The target is a PfpI-family intracellular protease from Peptoclostridium, or possibly one domain of it.

Target sequence: MHEKRIGILVEDDFEDLELYYPYFRLIEAGCKAEIIGSRGRDYYKGKKGLSIRKDVAIEDIMPKAYDGVIIPGGWAPDKLRRNERVCSFVREIYNQGKLVASICHGPWVMISSNIVKGHTMTATAAIKDDLINAGAHWEDKAAVRDGNIITSRNPHDLPAFMKEILSFID

Starting binder, 71 residues: RTLLEQYGEIASKKTLEQLKEIYDALSQGDFESQLKKVAGKKGKPTQKEMRAFFVAVASAYFAALEEEARR

Backbone model:
Amino acid sequence: MHEKRIGILVEDDFEDLELYYPYFRLIEAGCKAEIIGSRGRDYYKGKKGLSIRKDVAIEDIMPKAYDGVIIPGGWAPDKLRRNERVCSFVREIYNQGKLVASICHGPWVMISSNIVKGHTMTATAAIKDDLINAGAHWEDKAAVRDGNIITSRNPHDLPAFMKEILSFID
Amino acid sequence: RTLLEQYGEIASKKTLEQLKEIYDALSQGDFESQLKKVAGKKGKPTQKEMRAFFVAVASAYFAALEEEARR
Repeated sequence: MHEKRIGILVEDDFEDLELYYPYFRLIEAGCKAEIIGSRGRDYYKGKKGLSIRKDVAIEDIMPKAYDGVIIPGGWAPDKLRRNERVCSFVREIYNQGKLVASICHGPWVMISSNIVKGHTMTATAAIKDDLINAGAHWEDKAAVRDGNIITSRNPHDLPAFMKEILSFID
Repeated sequence: RTLLEQYGEIASKKTLEQLKEIYDALSQGDFESQLKKVAGKKGKPTQKEMRAFFVAVASAYFAALEEEARR
């Protein structure tokens, strides 16, 4: 697992641990972890007050250059899912059979990317009905992998979440 | 040594009860007080220090919770 390039989507009000835990775990594993934000913005603030600088803008990247994407939760997914460039990026990564991982409210973005139908997934219970109505099959588990989709529920699931992710991209 | 490794070593020496207390305070945004008390940090912590500390404490706390559940 060497030279893998993994994007982490960011917007304001992200869940701090759901972004930083994967970020540190990817770097520790030797991956290139990139924070993907929007052109014209440099910094984003999480729900708990930690900030992060973007590495690259969604407007300036090509999906085929990435080995996967991670979608942290919090309220960031509410904003991310409204950006068609974000949804197109996620959809293209998925269509290439590459990693699409999301946690907590992160699967909102996957719903808007139109990639959840027929897949078994988890998330925060708050969006269970959203996933089911979009055609997904719900499971209440720490981590659920279905093909190239990996999902988890909340920060306590982060160890299981990253174990599945690192196994996938190895 | 990275900040994550330094804070990880400190967090690994804490009990489940201590980790829960620290984790709950950090989850409420109390980074400066906890970094001072737990890691000896002087002055206002940087964003790099706060994020590494939070991840280190969370990692240790989640591991301790998992071990407790297995008993």

The site combines a largely hydrophobic helical surface (L17, Y20, Y21, F24), a patch around P155, H156 and P159, and a strand carrying L50 and S51, with K48 on a nearby loop. The minibinder meets it mainly with its fourth helix. All structures and binding changes here come from computer modelling of the interface, not from measurement. Each mutant is made from the best design so far, the working design, and compared with it.

What does F62M do? The binder's F62 rests against the target's P155, H156, L158 and P159.

Result: The edit is predicted to impair binding severely, and the complex can no longer be modelled reliably. A flexible methionine may be a poor substitute for a flat ring against these prolines and histidine.

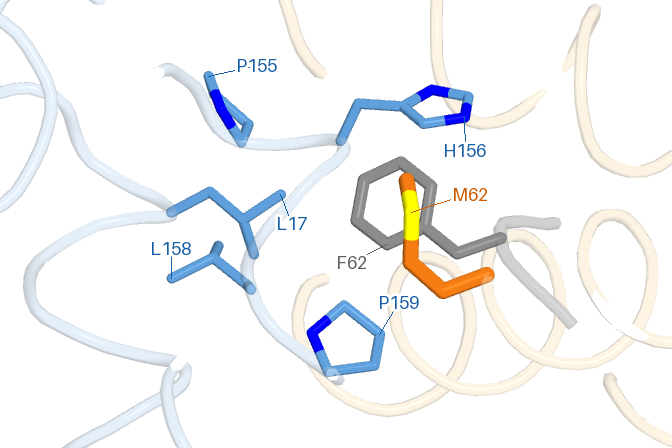
F62M beside target L17, P155, H156, L158 and P159, with the old side chain gray, the new one orange and target residues blue. Here and below, any dashes link polar atoms that lie close in one sampled model; the text follows the consensus of the predictions, so the two can differ.

How do L4M and A58V fare together? The binder's L4 touches target F24, and its A58 touches target L17.

Result: The pair is predicted to impair binding heavily, leaving the binder's placement uncertain. Branched valine could crowd the space beside L17, but the two edits cannot be separated.

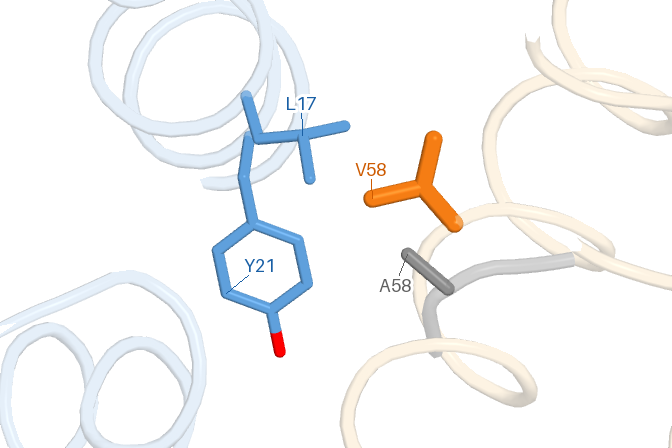
A58V with target L17 and Y21.

What about F62Y? This adds a hydroxyl to the binder ring that meets the target's P155 patch.

Result: It is predicted to impair binding greatly. With no dependable model of the complex, the contacts cannot say why.

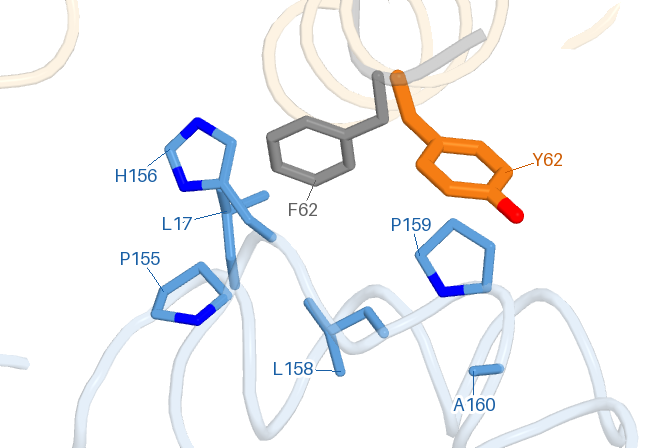
F62Y, overlaid on the earlier design's pose, with target L17, P155, H156, L158, P159 and A160.

What happens with R51Q and F54L? The binder's R51 lies against target Y20 and F24, while its F54 touches target L17 and K48.

Result: Together they are predicted to improve binding greatly, and both enter the working design. Q51 keeps the aromatic contacts and adds a hydrogen bond to the target's S51 backbone. L54 holds L17 but loses K48, and binder Q47 loses touch with target L50. A neutral amide may suit this junction of rings and strand, though neither edit can take sole credit.

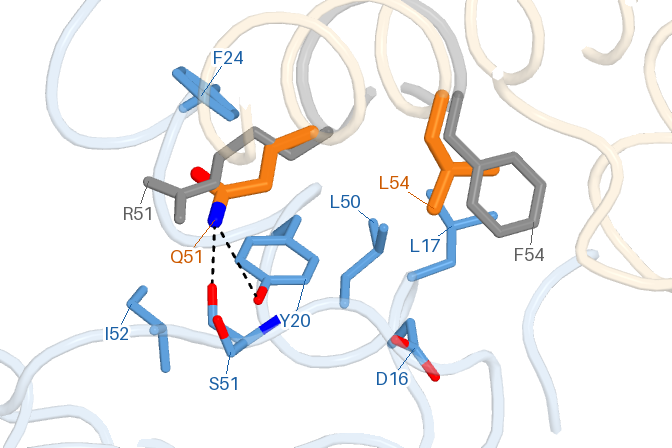
R51Q and F54L among target D16, L17, Y20, F24, L50, S51 and I52.

How does the binder respond to S27G and A58L? Its S27 grazes target K48, and its A58 sits against target L17.

Result: These edits are predicted to impair binding sharply. The G27 backbone hydrogen-bonds to K48, and binder Q47 gains contacts with target G49 and L50. However, L58 meets Y21 instead of L17, and binder L4 leaves target F24. Leucine may be too bulky here, or glycine may loosen its helix.

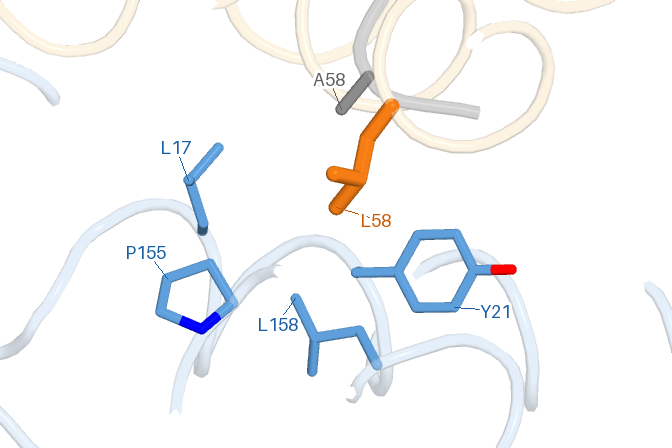
A58L with target L17, Y21, P155 and L158.

What is the effect of Q47E? The binder's Q47 hydrogen-bonds to both the backbone and side chain of target S51.

Result: This nearly shape-preserving swap is predicted to impair binding severely. E47 still touches S51, but the hydrogen bonds disappear. Glutamine can both donate and accept them, whereas charged glutamate only accepts, which probably explains the loss.

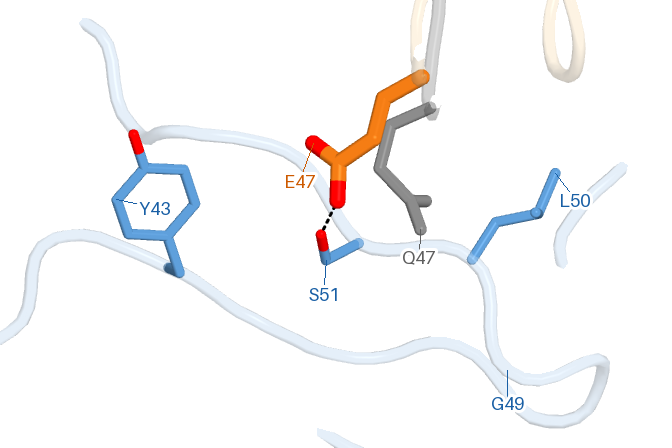
Q47E near target Y43, G49, L50 and S51.

What does F62L do? In the working design, the binder's F62 touches target L17, P155, H156 and P159.

Result: Leucine is predicted to impair binding greatly, and the model finds no convincing arrangement. As with methionine, hydrophobicity alone seems insufficient.

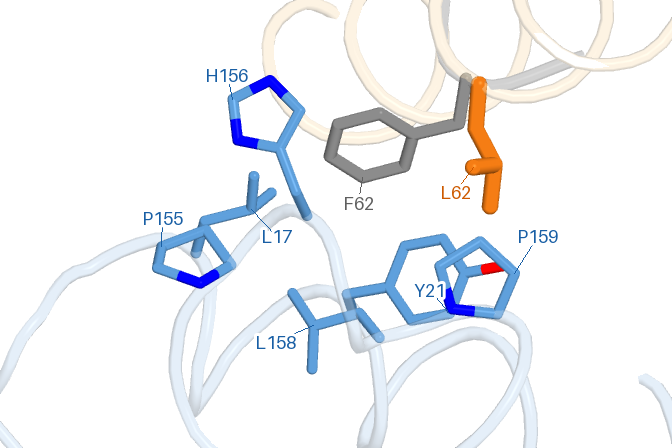
F62L, overlaid on the earlier design's pose, with target L17, Y21, P155, H156, L158 and P159.

And Q47D combined with F62L? These replace the binder's amide at target S51 and its ring at the P155 patch.

Result: The combination is predicted to impair binding heavily, again without a trustworthy complex. Aspartate is shorter than glutamine and lacks its donor, but F62L alone already gives a large loss, so aspartate's share is unknown.

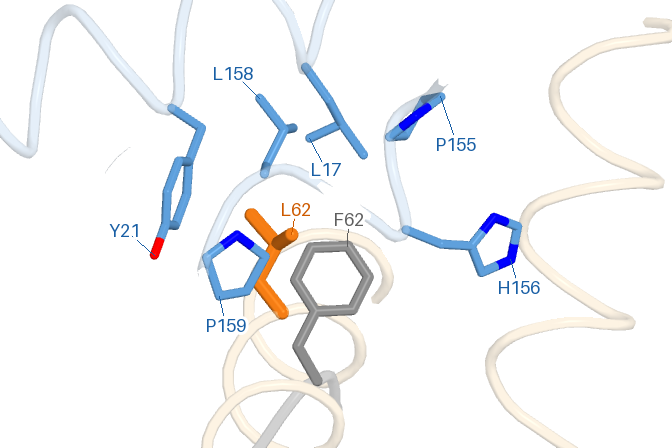
F62L with target L17, Y21, P155, H156, L158 and P159.

How does Q51F fare? The binder's Q51 lies against target Y20 and F24 and hydrogen-bonds to the S51 backbone.

Result: The edit is predicted to impair binding severely, and the binder's position becomes uncertain. Despite its aromatic neighbors, phenylalanine may be too broad here, and its ring cannot make that backbone bond.

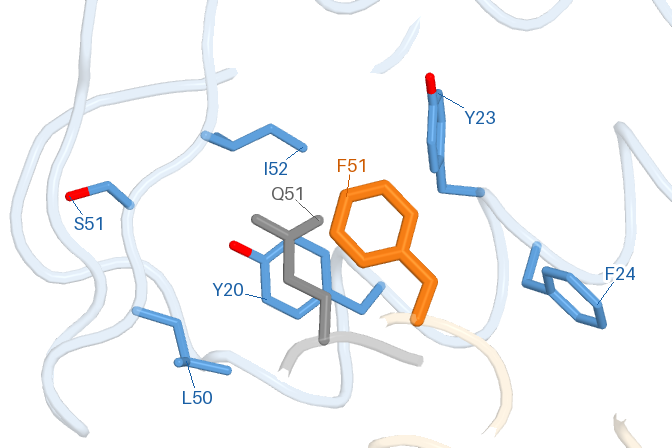
Q51F among target Y20, Y23, F24, L50, S51 and I52.

What comes of V55M and E66W? The binder's V55 nestles among target Y20, Y21 and F24, while its E66 makes no lasting contact.

Result: This mutant is predicted to impair binding greatly. M55 retains only F24, and W66 finds no steady partner. Binder L4 and Q51 lose target F24, and A58 loses L17, although new hydrogen bonds reach target P155, K48 and G49. The longer methionine may push the helix out of its seat, but tryptophan's contribution is unresolved.

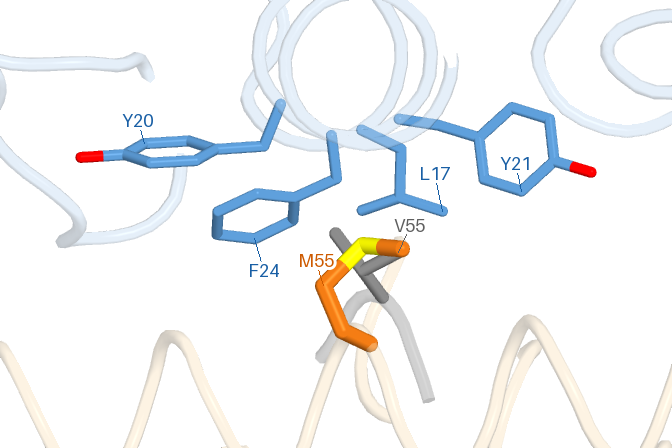
V55M with target L17, Y20, Y21 and F24.

What happens with L54Y? The binder's L54 touches target L17.

Result: Tyrosine is predicted to improve binding and joins the working design. Y54 keeps L17, binder F31 gains contact with target K48, and binder L4 loses target F24. The larger ring may fill this space better, though the contacts show no new partner for it. The gain also suggests that removing the original ring was not what helped earlier.

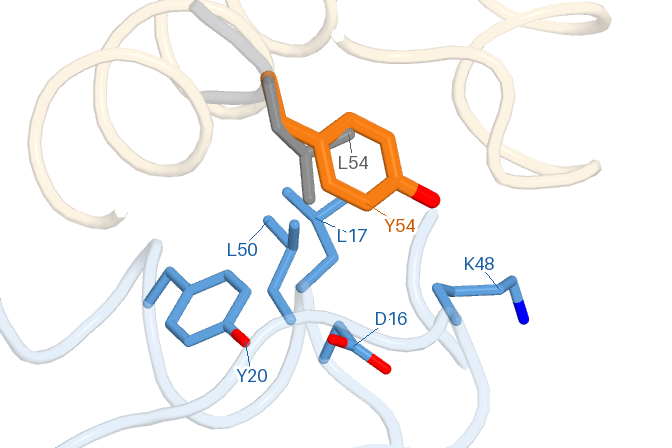
L54Y near target D16, L17, Y20, K48 and L50.

How about K48L? The binder's own K48 hydrogen-bonds to the target's Y23.

Result: Predicted binding is essentially unchanged, and the edit is not kept. L48 gives up the bond and leans on target F24, so a hydrophobic contact may compensate for a polar one.

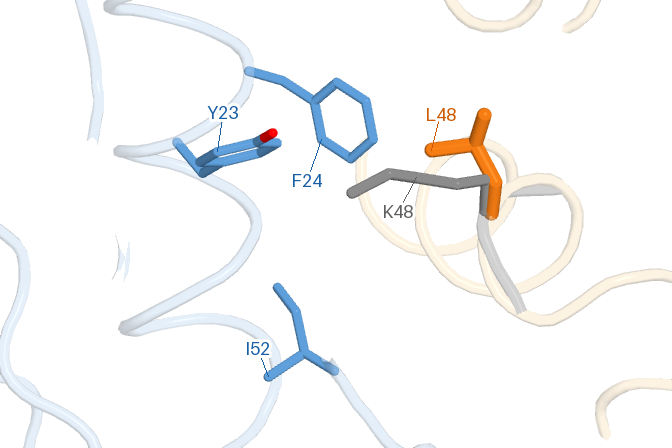
Binder K48L with target Y23, F24 and I52.

What do A52T and Y61F do? The binder's A52 sits against target F24, and its Y61 brushes target H156.

Result: They are predicted to impair binding. T52 only skims F24, while F61 keeps the light touch on H156. Threonine, branched and less suited to helices, may fit poorly, though losing the tyrosine hydroxyl could also matter.

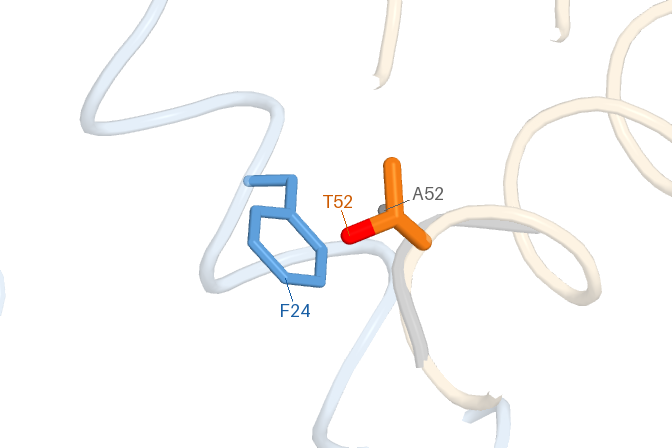
A52T beside target F24.

What about K48D with Y61E? The binder's K48 bonds to target Y23, and its Y61 lightly touches target H156.

Result: The two acidic replacements are predicted to impair binding. Neither holds a stable contact with the target. Unlike leucine, aspartate at 48 offers nothing in exchange for the lost bond, which may account for part of the decline.

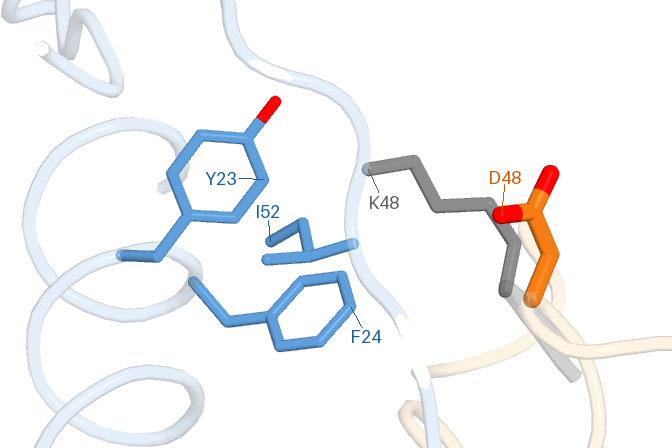
Binder K48D with target Y23, F24 and I52.

What does F62Y do with Q51 and Y54 in place? The binder's F62 still meets target L17, P155, H156 and P159.

Result: This time predicted binding stays about level, and the working design keeps F62. Y62 loses L17, holds the other contacts and hydrogen-bonds to the P155 backbone. The same edit was very costly in the starting design, so tolerance of the hydroxyl apparently depends on the rest of the interface.

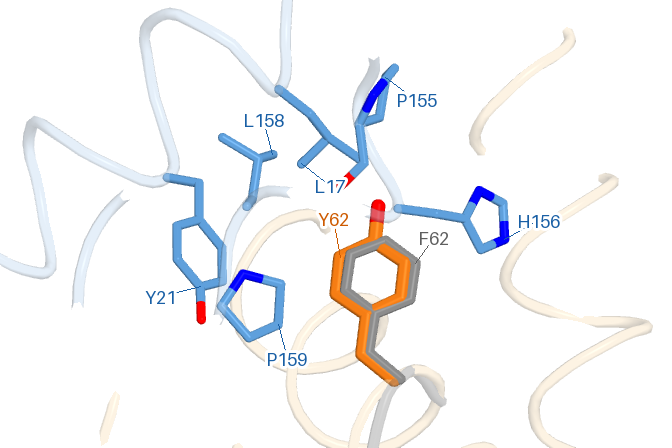
F62Y with target L17, Y21, P155, H156, L158 and P159.

How do Y23W and F62W fare? The binder's Y23 and F62 both touch target L17, and F62 also covers the P155 patch.

Result: The tryptophans are predicted to impair binding drastically, and no credible complex emerges. Either or both may be too large for the space around L17.

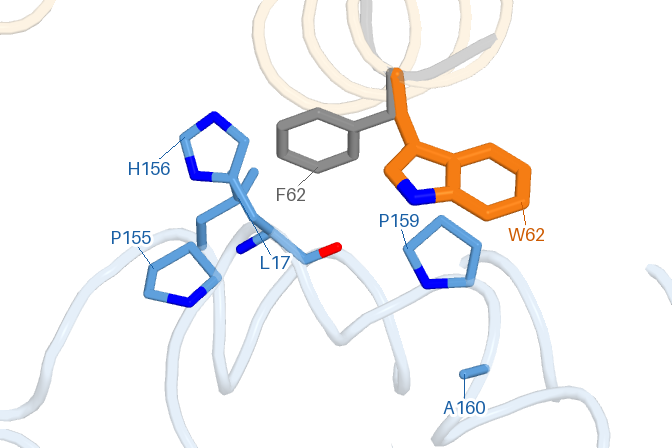
F62W, overlaid on the earlier design's pose, with target L17, P155, H156, P159 and A160.

What follows from S27W and Y61S? The binder's S27 and Y61 make only glancing contact with target K48 and H156, respectively.

Result: The pair is predicted to impair binding greatly. W27 presses against target K48 and P155, while S61 has no consistent contact. Binder L4 regains target F24, but F62 shifts toward Y21 and loses P155 and H156. Tryptophan may displace F62 from its patch, although the smaller residue at 61 could contribute.

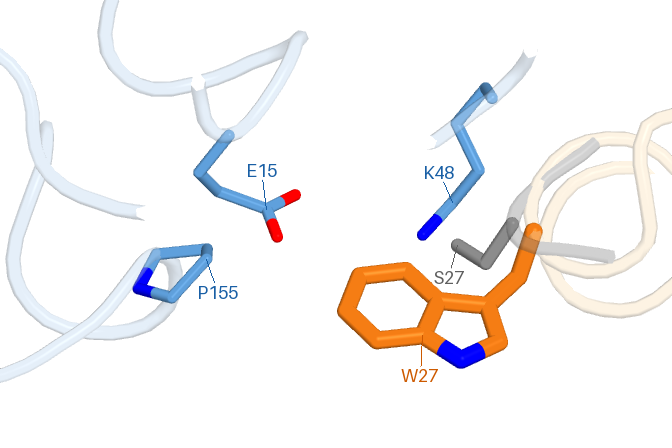
S27W with target E15, K48 and P155.

The best design overall carries R51Q and F54Y, the latter reached by way of leucine. Its modelled interface is confident, and it is predicted to bind far better than the start.

Final binder: RTLLEQYGEIASKKTLEQLKEIYDALSQGDFESQLKKVAGKKGKPTQKEMQAFYVAVASAYFAALEEEARR

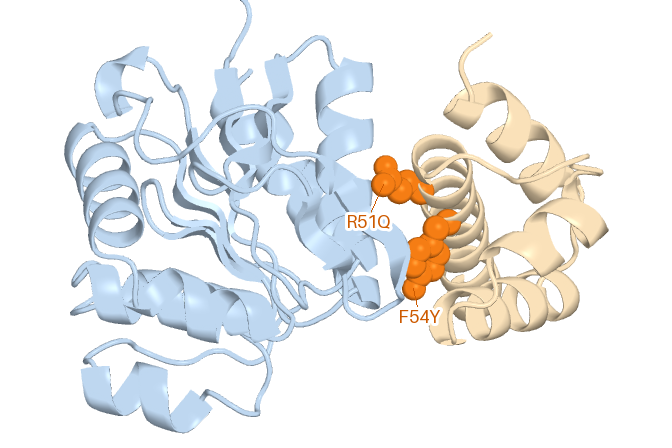
The whole final complex, with the target pale blue, the binder pale orange and the side chains that differ from the start as orange spheres.

So what does this target want? The predictions favor glutamines at binder positions 47 and 51, hydrogen-bonding to the target's S51, and an aromatic ring at 62 against P155, H156 and P159. Phenylalanine is the safest ring there, with tyrosine tolerated only in the improved design. At 54, tyrosine is preferred to leucine beside target L17.

The predictions also favor keeping the binder's compact A52, V55 and A58 against the target's hydrophobic helix, though the evidence comes from paired edits. Binder Y23 covers target L17, while F31 and M50 cover target L50, and binder position 48 accepts either lysine or leucine. The changes to avoid are an acid at 47, phenylalanine at 51, methionine or leucine at 62 and, more tentatively, extra bulk at 23, 27, 52, 55 or 58.